# Side-chain swaps in an antibody against EutS

The binder covers a mostly helical surface of EutS, a bacterial microcompartment shell protein. Hydrophobic and charged side chains lie together on the helices, while a strand adds more hydrophobic surface and a loop contributes an arginine.

Target sequence: MNKERIIQEFVPGKQVTLAHLIAHPGEELAKKIGVPDAGAIGIMTLTPGETAMIAGDLAMKAADVHIGFLDRFSGALVIYGTVGAVEEALLQTVSGLGRLLNFTLCELTKS

Starting antibody Fv: VH: QVQLKQSGPGLVQPSQSLSITCTVSGFSLTNYDVHWVRQSPGKGLEWLGVIWSNGDTDYNTPFTSRLSINKDNSKSQVFFKMNSLQSNDTAIYYCARTLQFWLDYLDYWGQGTLVTVSA VL: DILLTQSPVILSVSPGERVSFSCRASQSVSIFLHWYQQRTNGSPRLLIKYILLPESGIPSRFSGSGSGTDFTLSINSVESEDIADYYCQQTDTLPFTFGAGTKLELK

Computed backbone of the complex, before any changes:
Amino acid sequence: MNKERIIQEFVPGKQVTLAHLIAHPGEELAKKIGVPDAGAIGIMTLTPGETAMIAGDLAMKAADVHIGFLDRFSGALVIYGTVGAVEEALLQTVSGLGRLLNFTLCELTKS
Amino acid sequence: QVQLKQSGPGLVQPSQSLSITCTVSGFSLTNYDVHWVRQSPGKGLEWLGVIWSNGDTDYNTPFTSRLSINKDNSKSQVFFKMNSLQSNDTAIYYCARTLQFWLDYLDYWGQGTLVTVSA
Amino acid sequence: DILLTQSPVILSVSPGERVSFSCRASQSVSIFLHWYQQRTNGSPRLLIKYILLPESGIPSRFSGSGSGTDFTLSINSVESEDIADYYCQQTDTLPFTFGAGTKLELK
């Protein structure tokens, strides 16, 4: 299958548009995402969208987390693990994107 | 520790079938895809196909009629079979893994199986 | 299929020199370009993923750069253990394809 690319030409520069931690997600949300026994879910969105692949790699190297969802076209990344692991992964990934790719960063938010 | 260990024959007669078993440890075949790549003097590194974590397969077009990849998740084994070998199929055959379709680089490789098809 | 053209075929250098390996794709592969090292009698080993990310345990002397169709692997100070063949791979489009490789040897 030939993959098509979506270029997000209307988004200013390289950036992390969302970095969010959901602590102790409800059972319904965890089931819909397919993340059993998750203490937390981490969510990032990035532009350009394919940089979500780099974010996923950085997150897995930074902490003991697993990828729940990753989409190169929309730029979405969902990770899961313990609260501490997810928080560490999100923080290190955002920081790494800034250092490696000069991304405009956003603050980690929590719920 | 992640390992992919390969078995199978080293010398094959023309028109015979090649069978290689890739036994994995340190990860689950339900979470990782396994790819097959061969390396020959004539064509270098050549991607042959993949068995996805869900059991579906994709084969490189030249091999679709003679290549079959199967697995047994409970035994942690992937089975590579290629029929109708000819002398230009002489190569080192590798299995290698990727995390499902999320990450697509091949981070761990088997030791390789040298297959020689007599002329 | 996407053709990856590596040049040169052979690089001969002295220890401590800086060396660069070129990989050019027949069409854009975006960020889906990876580099592998293969020592004599060894399996390929992942070095650099997504153009520029080193795999765990890879020495800092290795780096990658490029975009779209033109990619470079660099070693800023070659050591004797770096003697190997180096391959680029694209994973943008099935079938995955590899370059023909560049051999690094010592003078």
């Amino acid at each position: 299958m030939n993959k098509e690319r979506i270029i997000q030409e209307f988004v200013p520069g390289k950036q992390v548009t969302l970095a969010h931690l959901i602590a102790h997600p409800g059972e319904e949300l965890a089931k819909k995402i397919g993340v059993p026994d998750a203490g937390a879910i981490g969510i990032m969105t990035l532009t350009p969208g394919e940089t979500a692949m780099i974010a996923g790699d950085l997150a897995m190297k930074a902490a003991d987390v697993h990828i729940g969802f990753l989409d190169r076209f929309s730029g979405a990344l969902v990770i899961y693990g313990t609260v501490g692991a997810v928080e560490e992964a999100l923080l290190q990934t955002v920081s790494g994107l800034g250092r490696l790719l000069n991304f405009t960063l956003c603050e980690l938010t929590k719920s | 520790q992640v390992q992919l260990k390969q078995s199978g024959p080293g010398l094959v007669q023309p028109s015979q079938s090649l069978s290689i078993t890739c036994t994995v440890s340190g990860f689950s075949l339900t979470n990782y895809d396994v790819h097959w790549v061969r390396q020959s003097p004539g064509k270098g590194l050549e991607w042959l196909g993949v068995i996805w974590s869900n059991g579906d397969t994709d084969y490189n077009t030249p091999f679709t009629s003679r290549l079959s990849i199967n697995k047994d998740n409970s035994k942690s084994q992937v089975f590579f079979k290629m029929n109708s070998l000819q002398s230009n199929d002489t190569a080192i055959y590798y299995c290698a893994r990727t995390l499902q379709f999320w990450l697509d680089y091949l981070d761990y490789w088997g030791q390789g199986t040298l297959v020689t098809v007599s002329a | 299929d996407i053709l990856l053209t590596q040049s040169p075929v052979i690089l001969s250098v002295s220890p401590g020199e800086r060396v660069s390996f070129s990989c050019r794709a027949s069409q854009s592969v975006s960020i889906f370009l990876h580099w592998y090292q293969q020592r004599t009698n060894g399996s390929p080993r992942l070095l650099i993923k997504y153009i520029l990310l080193p795999e765990s345990g890879i020495p800092s002397r290795f780096s990658g750069s490029g975009s779209g169709t033109d990619f470079t692997l660099s070693i800023n100070s070659v050591e004797s253990e770096d003697i190997a063949d180096y391959y680029c791979q694209q994973t943008d489009t099935l079938p995955f394809t590899f370059g023909a490789g560049t051999k690094l040897e010592l003078k």

Binder residues are marked HC (heavy chain) or LC (light chain), unmarked residues belong to EutS, and numbering is sequential along each chain. All structures and binding outcomes here are computed predictions, not measurements. Each mutant is made from, and compared with, the best design so far, called the parent.

## LC Phe32 to Trp

LC Phe32, in CDR-L1, lies against the target's Glu50, Met53 and Arg72. With Trp here, predicted affinity decreases sharply, and the swap is dropped. The mutant has no reliable modelled placement on EutS. The larger double ring may not fit among these three side chains.

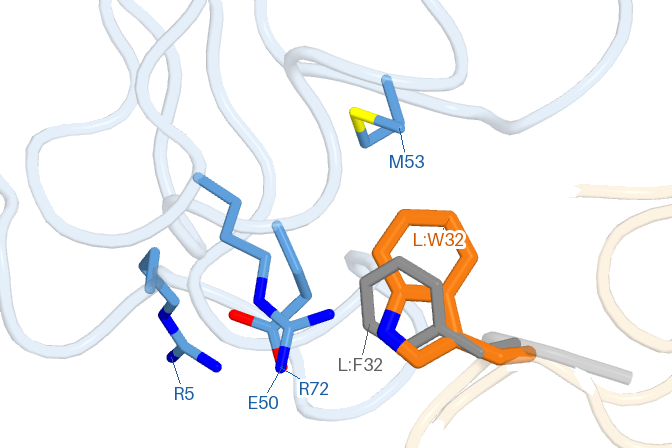
LC Phe32 to Trp near Glu50, Met53 and Arg72, with the old side chain gray, the new one orange and target residues blue. These views use one predicted model apiece and draw its polar contacts as dashes; some don't hold up in repeat predictions, and the text doesn't count them.

## HC Trp102 to Val and LC Ile31 to Glu

HC Trp102, in CDR-H3, rests on Ile67 and Leu70 of the strand, while LC Ile31, in CDR-L1, contacts Glu50 and Ile54. The mutant underperforms badly in silico, so the parent stays. No binding arrangement emerges with confidence. Val may cover too little of the strand, or the new Glu may repel Glu50, but the two effects cannot be separated.

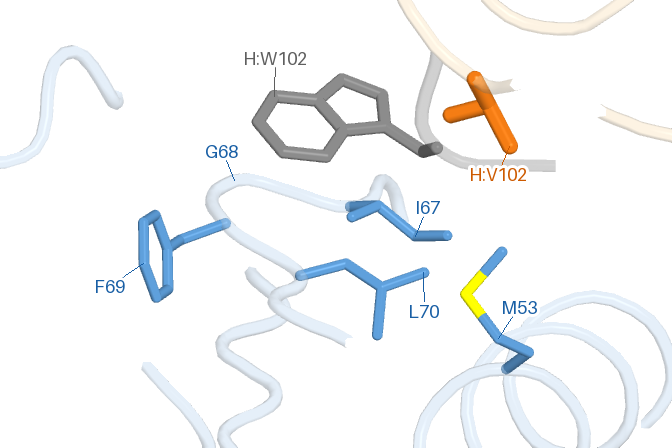
HC Trp102 to Val, laid onto the parent's pose, near Ile67, Gly68, Phe69 and Leu70.

## LC Ser30 to Asn

LC Ser30, in CDR-L1, hydrogen-bonds to Glu50. The Asn mutant is predicted to bind far more weakly and is discarded. Its position on the target is uncertain, leaving no contacts to explain why a modest polar swap costs so much.

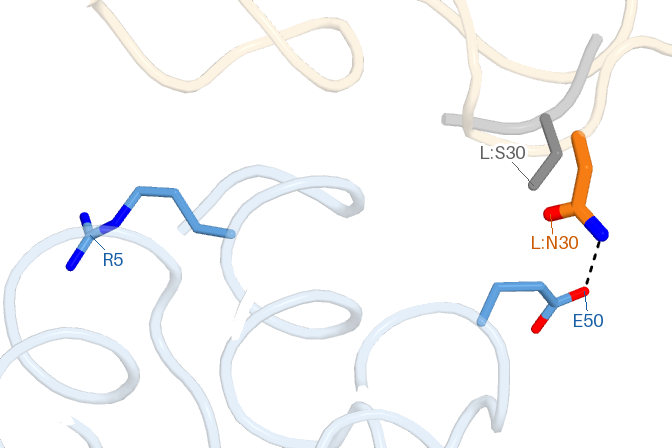
LC Ser30 to Asn beside Arg5 and Glu50.

## HC Asp104 to Ile

HC Asp104, in CDR-H3, only grazes Met53. Ile is far inferior by the score, and Asp stays. The modelled complex is too uncertain to inspect. Since Asp contributes so little direct contact, it may instead help hold the loop in shape.

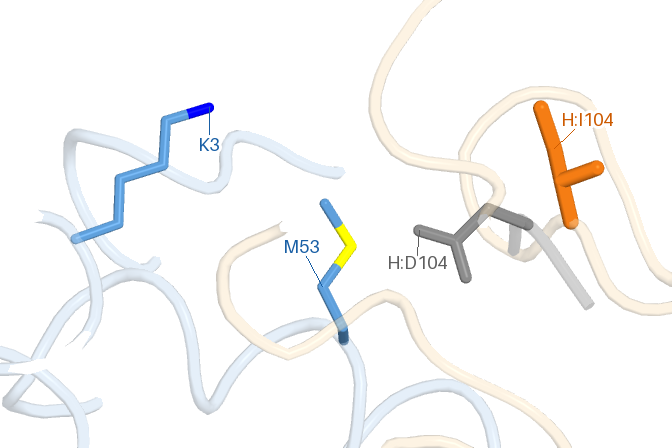
HC Asp104 to Ile with Lys3 and Met53.

## LC Phe32 to Leu and LC Thr91 to Ile

LC Phe32 touches Glu50, Met53 and Arg72, whereas LC Thr91, in CDR-L3, has no consistent target contact. Predicted affinity decreases, and neither swap is kept. LC Leu32 retains Met53 and Arg72 but loses Glu50, and LC Ile91 merely brushes Met53. Taken with the Trp mutant, this suggests that Phe is a good size for the site, although the second swap could also be responsible.

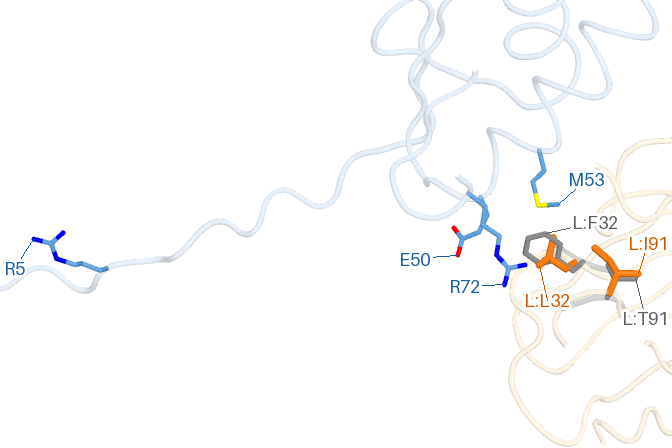
LC Phe32 to Leu and LC Thr91 to Ile near Glu50, Met53 and Arg72.

## LC Lys49 to Glu

The framework residue LC Lys49 lies against Asp57 and forms a salt bridge with it, but also sits near the positive Lys61. The mutant is predicted to bind more tightly and becomes the parent.

LC Glu49 bridges to Lys61 and still touches Asp57, now a like charge. LC Tyr50 also gains contact with Asp57. Either side chain thus meets one attraction and one repulsion. The Lys61 pairing may have better geometry, or the added tyrosine packing may tip the balance.

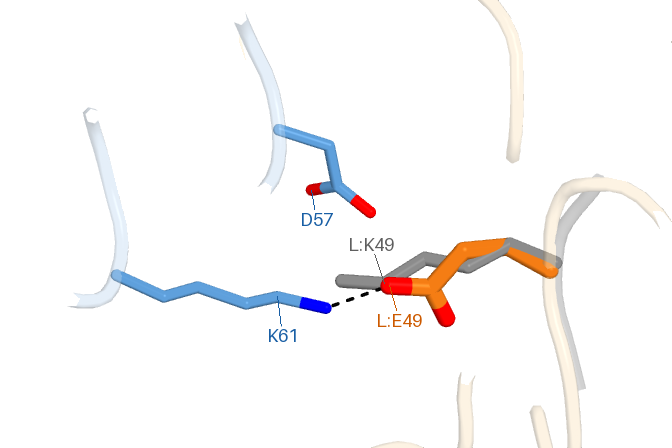
LC Lys49 to Glu with Asp57 and Lys61.

## LC Ser30 to Tyr

In the new parent, LC Ser30 still hydrogen-bonds to Glu50. Tyr leaves predicted affinity essentially unchanged, so Ser is retained. The ring makes only glancing contact with Glu50 and Arg72. The hydrogen bond appears dispensable, at least in this parent, so its loss is a doubtful explanation for the Asn result.

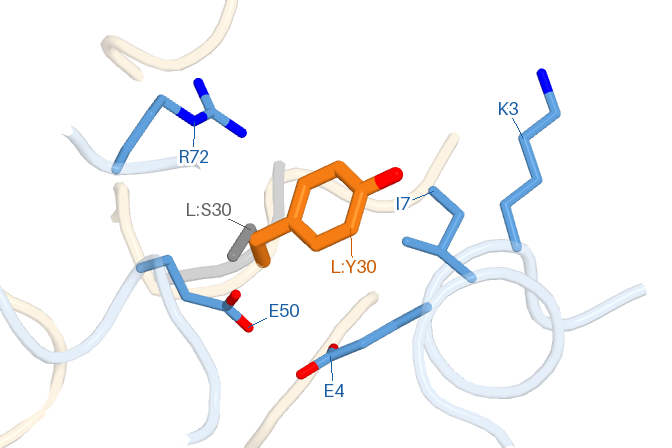
LC Ser30 to Tyr near Glu50, Arg72 and the N-terminal residues Lys3, Glu4 and Ile7.

## HC Trp102 to Phe

HC Trp102 now extends along Ile67, Gly68, Phe69 and Leu70. The mutant performs about as well as the parent in silico and is not adopted. Phe keeps only Ile67 and Leu70, which suggests that covering these two hydrophobic side chains is the main job of this position.

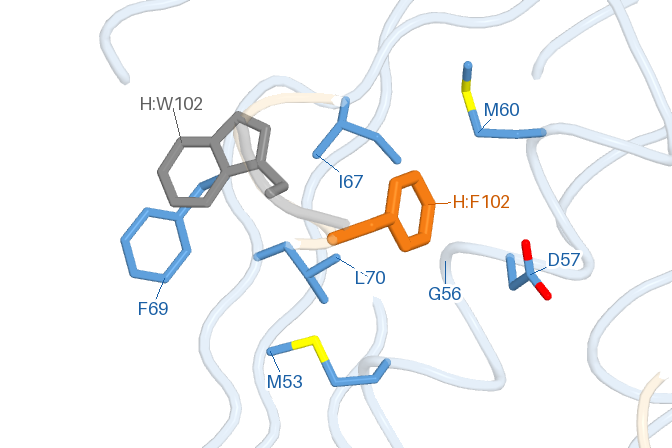
HC Trp102 to Phe near Met60, Ile67, Phe69 and Leu70.

## LC Asp92 to Ser

LC Asp92, in CDR-L3, forms a salt bridge with Arg72 in the target loop. The mutant is predicted to bind more weakly, so Asp remains. Ser is short and neutral and scarcely reaches the arginine. The lost charge pair is the likely cause.

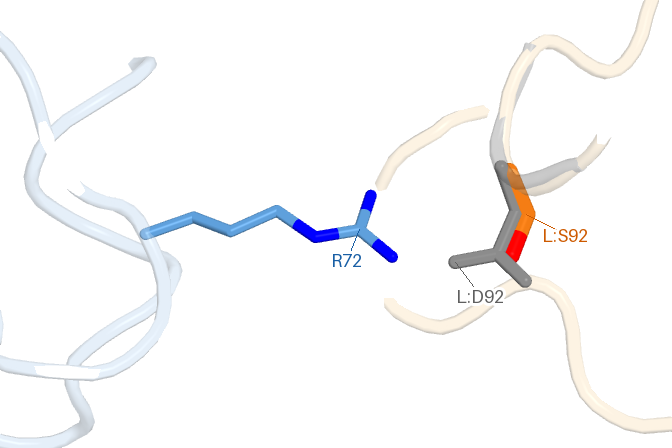
LC Asp92 to Ser beside Arg72.

## LC Leu52 to Lys

LC Leu52, in CDR-L2, leans on the helical Leu101. Predicted affinity decreases steeply with Lys, and the parent stands. Lys still contacts Leu101, but LC Leu53 loses Asp57 and HC Trp102 loses Gly68. A charge beside this hydrophobic surface is probably costly, and the losses elsewhere suggest a shift in how the antibody sits.

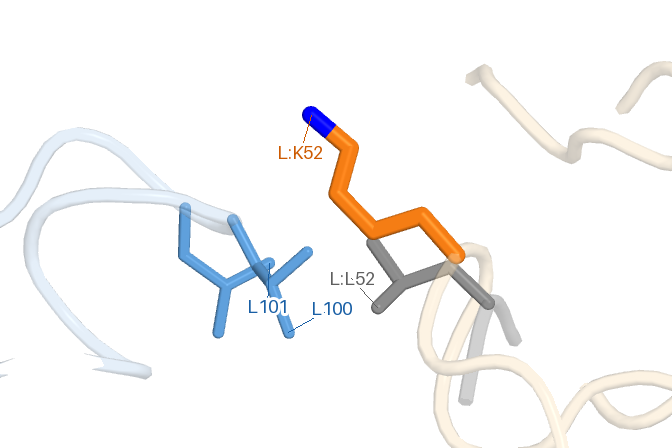
LC Leu52 to Lys with Leu100 and Leu101.

## HC Leu99 to Asp

HC Leu99, in CDR-H3, touches Met60 in the starting design but has no persistent target contact in this parent. The mutant underperforms by a wide margin in silico and is set aside. No dependable pose is found, so contacts cannot explain the result. A new charge here might disturb the loop's own packing.

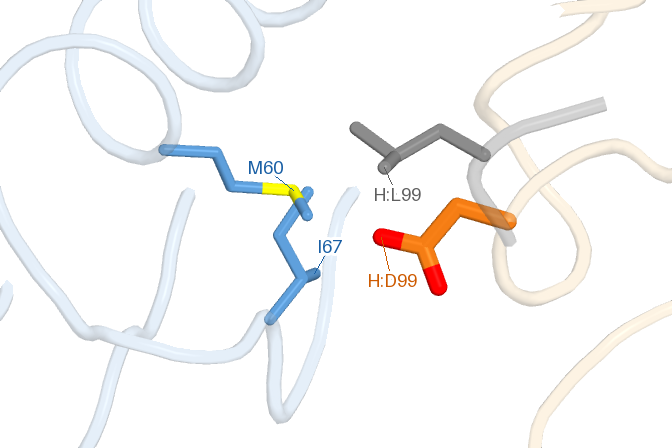
HC Leu99 to Asp with Met60 and Ile67.

## HC Leu103 to Phe

HC Leu103, in CDR-H3, sits loosely among Met53, Asp57, Ile67 and Leu70. The Phe mutant outperforms the parent in silico and replaces it. The ring packs against Gly56, Asp57 and Met60 on the helix and Ile67 and Leu70 on the strand. Because glycine has no side chain, Gly56 probably leaves a hollow that a broad, flat ring fills better than Leu does.

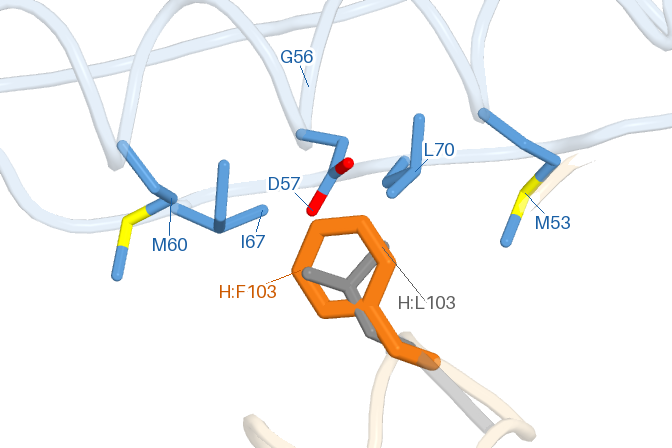
HC Leu103 to Phe among Gly56, Asp57, Met60, Ile67 and Leu70.

## HC Phe103 to Met

HC Phe103 spans the helix around Gly56 and the strand at Ile67 and Leu70. Met is inferior by the score, and Phe is kept. Met holds Gly56 and Asp57 but gives up Met60 and both strand residues. A slender, flexible chain seems unable to cover both sides of the site.

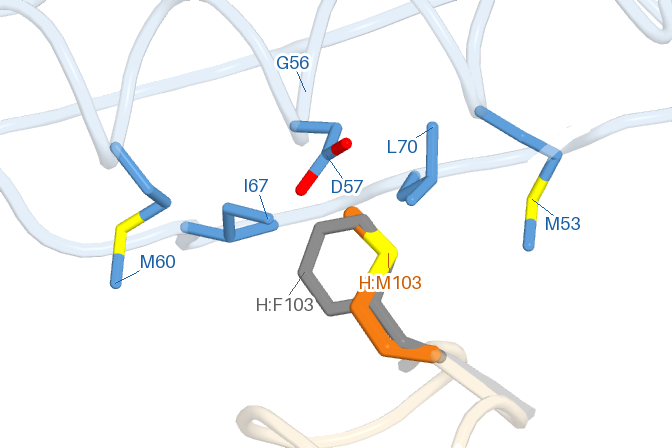
HC Phe103 to Met among Gly56, Asp57, Met60, Ile67 and Leu70.

## HC Phe103 to Ile

The same ring between helix and strand is now exchanged for a branched side chain. This mutant is predicted to bind more weakly, leaving the parent in place. Ile retains only Ile67, and although HC Gln100 gains Met60, HC Trp102 loses Phe69. Leu, Met and Ile are all hydrophobic, so the advantage of Phe probably lies in size and shape.

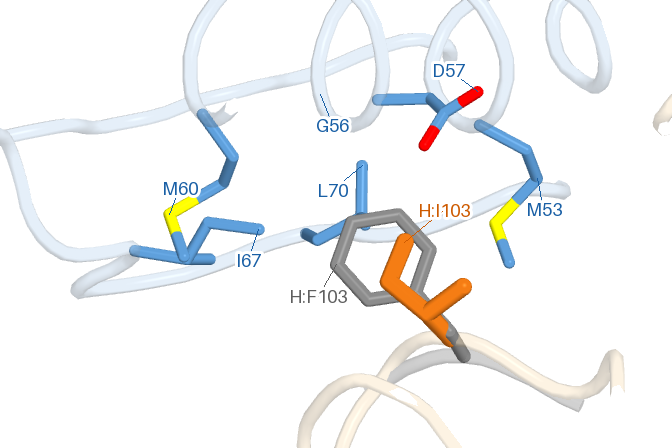
HC Phe103 to Ile among Gly56, Asp57, Met60, Ile67 and Leu70.

## HC Gln100 to Leu and LC Ser30 to Tyr

HC Gln100, in CDR-H3, lightly touches Met60 and Ile67, and LC Ser30 makes its hydrogen bond to Glu50. Predicted affinity increases, and both swaps pass into the parent.

HC Leu100 settles against Met60, a suitable hydrophobic partner, while LC Tyr30 trades the hydrogen bond for packing against Glu50. Tyr alone makes little difference in an earlier parent, which hints that Leu matters here. However, Leu is not tested alone, so the gain belongs to the pair.

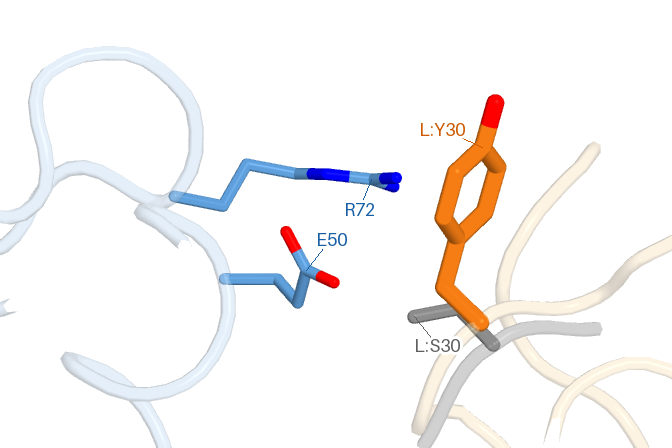
LC Ser30 to Tyr with Glu50 and Arg72.

## HC Phe103 to Tyr and LC Glu49 to Asp

HC Phe103 contacts Gly56, Asp57, Met60, Ile67 and Leu70, while LC Glu49 touches Asp57 and pairs with Lys61. The mutant is predicted to bind much more weakly, and both swaps are dropped.

HC Tyr103 hydrogen-bonds to the backbone of Met53 and Asp57 and packs against Met53 in place of Gly56. LC Asp49 keeps the Lys61 bridge and stays near the negative Asp57 without packing against it. HC Tyr105 and LC Tyr50 also lose their packing with Asp57, and LC Tyr30 loses Glu50. Meanwhile, HC Leu99 gains Met60 and LC Leu52 gains the target's Leu100.

The added hydroxyl may displace the ring, or the shorter acid may pull the interface out of position, and neither swap can be singled out. New hydrogen bonds do not guarantee tighter predicted binding.

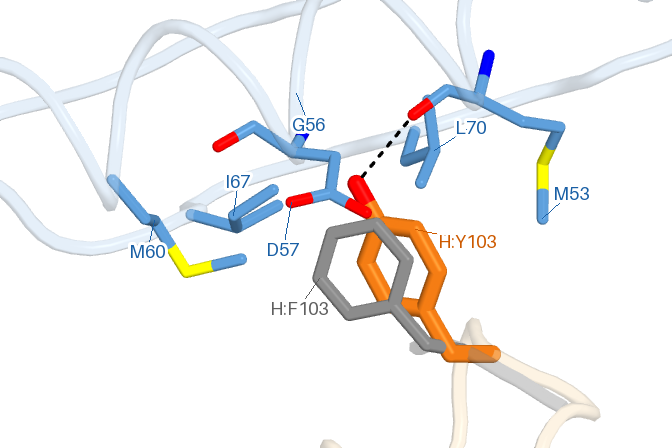
HC Phe103 to Tyr among Met53, Gly56, Asp57, Met60, Ile67 and Leu70.

## The final design

The best design overall carries LC Lys49 to Glu, HC Leu103 to Phe, HC Gln100 to Leu and LC Ser30 to Tyr. It is predicted to bind far more tightly than the starting antibody, and its interface is modelled with confidence.

Final sequence: VH: QVQLKQSGPGLVQPSQSLSITCTVSGFSLTNYDVHWVRQSPGKGLEWLGVIWSNGDTDYNTPFTSRLSINKDNSKSQVFFKMNSLQSNDTAIYYCARTLLFWFDYLDYWGQGTLVTVSA VL: DILLTQSPVILSVSPGERVSFSCRASQSVYIFLHWYQQRTNGSPRLLIEYILLPESGIPSRFSGSGSGTDFTLSINSVESEDIADYYCQQTDTLPFTFGAGTKLELK

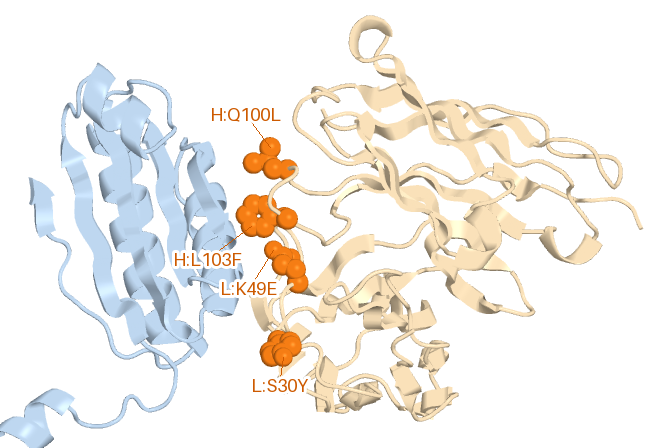
The final complex, with EutS pale blue, the binder pale orange and the side chains that differ from the start as orange spheres.

## What EutS wants from a binder

The predictions favor aromatic packing from CDR-H3 across the helix and strand. Phe is the best residue tried at HC 103, reaching from Gly56 to Leu70. Either Trp or Phe at HC 102 covers Ile67 and Leu70. Leu at HC 100, against Met60, is favored together with Tyr at LC 30, against Glu50.

Around this core, they favor acidic partners for the target's basic residues: Asp at LC 92 for Arg72, and Glu at LC 49 for Lys61, which also pairs with LC Glu55 in the final design. LC Ile31, LC Phe32, LC Tyr50 and LC Leu53 cover the helix from Glu50 to Asp57, HC Tyr105 hydrogen-bonds to Asp57, and LC Leu52 gives Leu101 a hydrophobic partner.

The predictions disfavor aliphatic side chains at HC 103, the bulkier Trp at LC 32, Lys at LC 52, Asn at LC 30, and Tyr at HC 103 combined with Asp at LC 49. They also favor keeping HC Leu99 and HC Asp104, where the swaps tried are very costly even though these residues have little direct contact with EutS.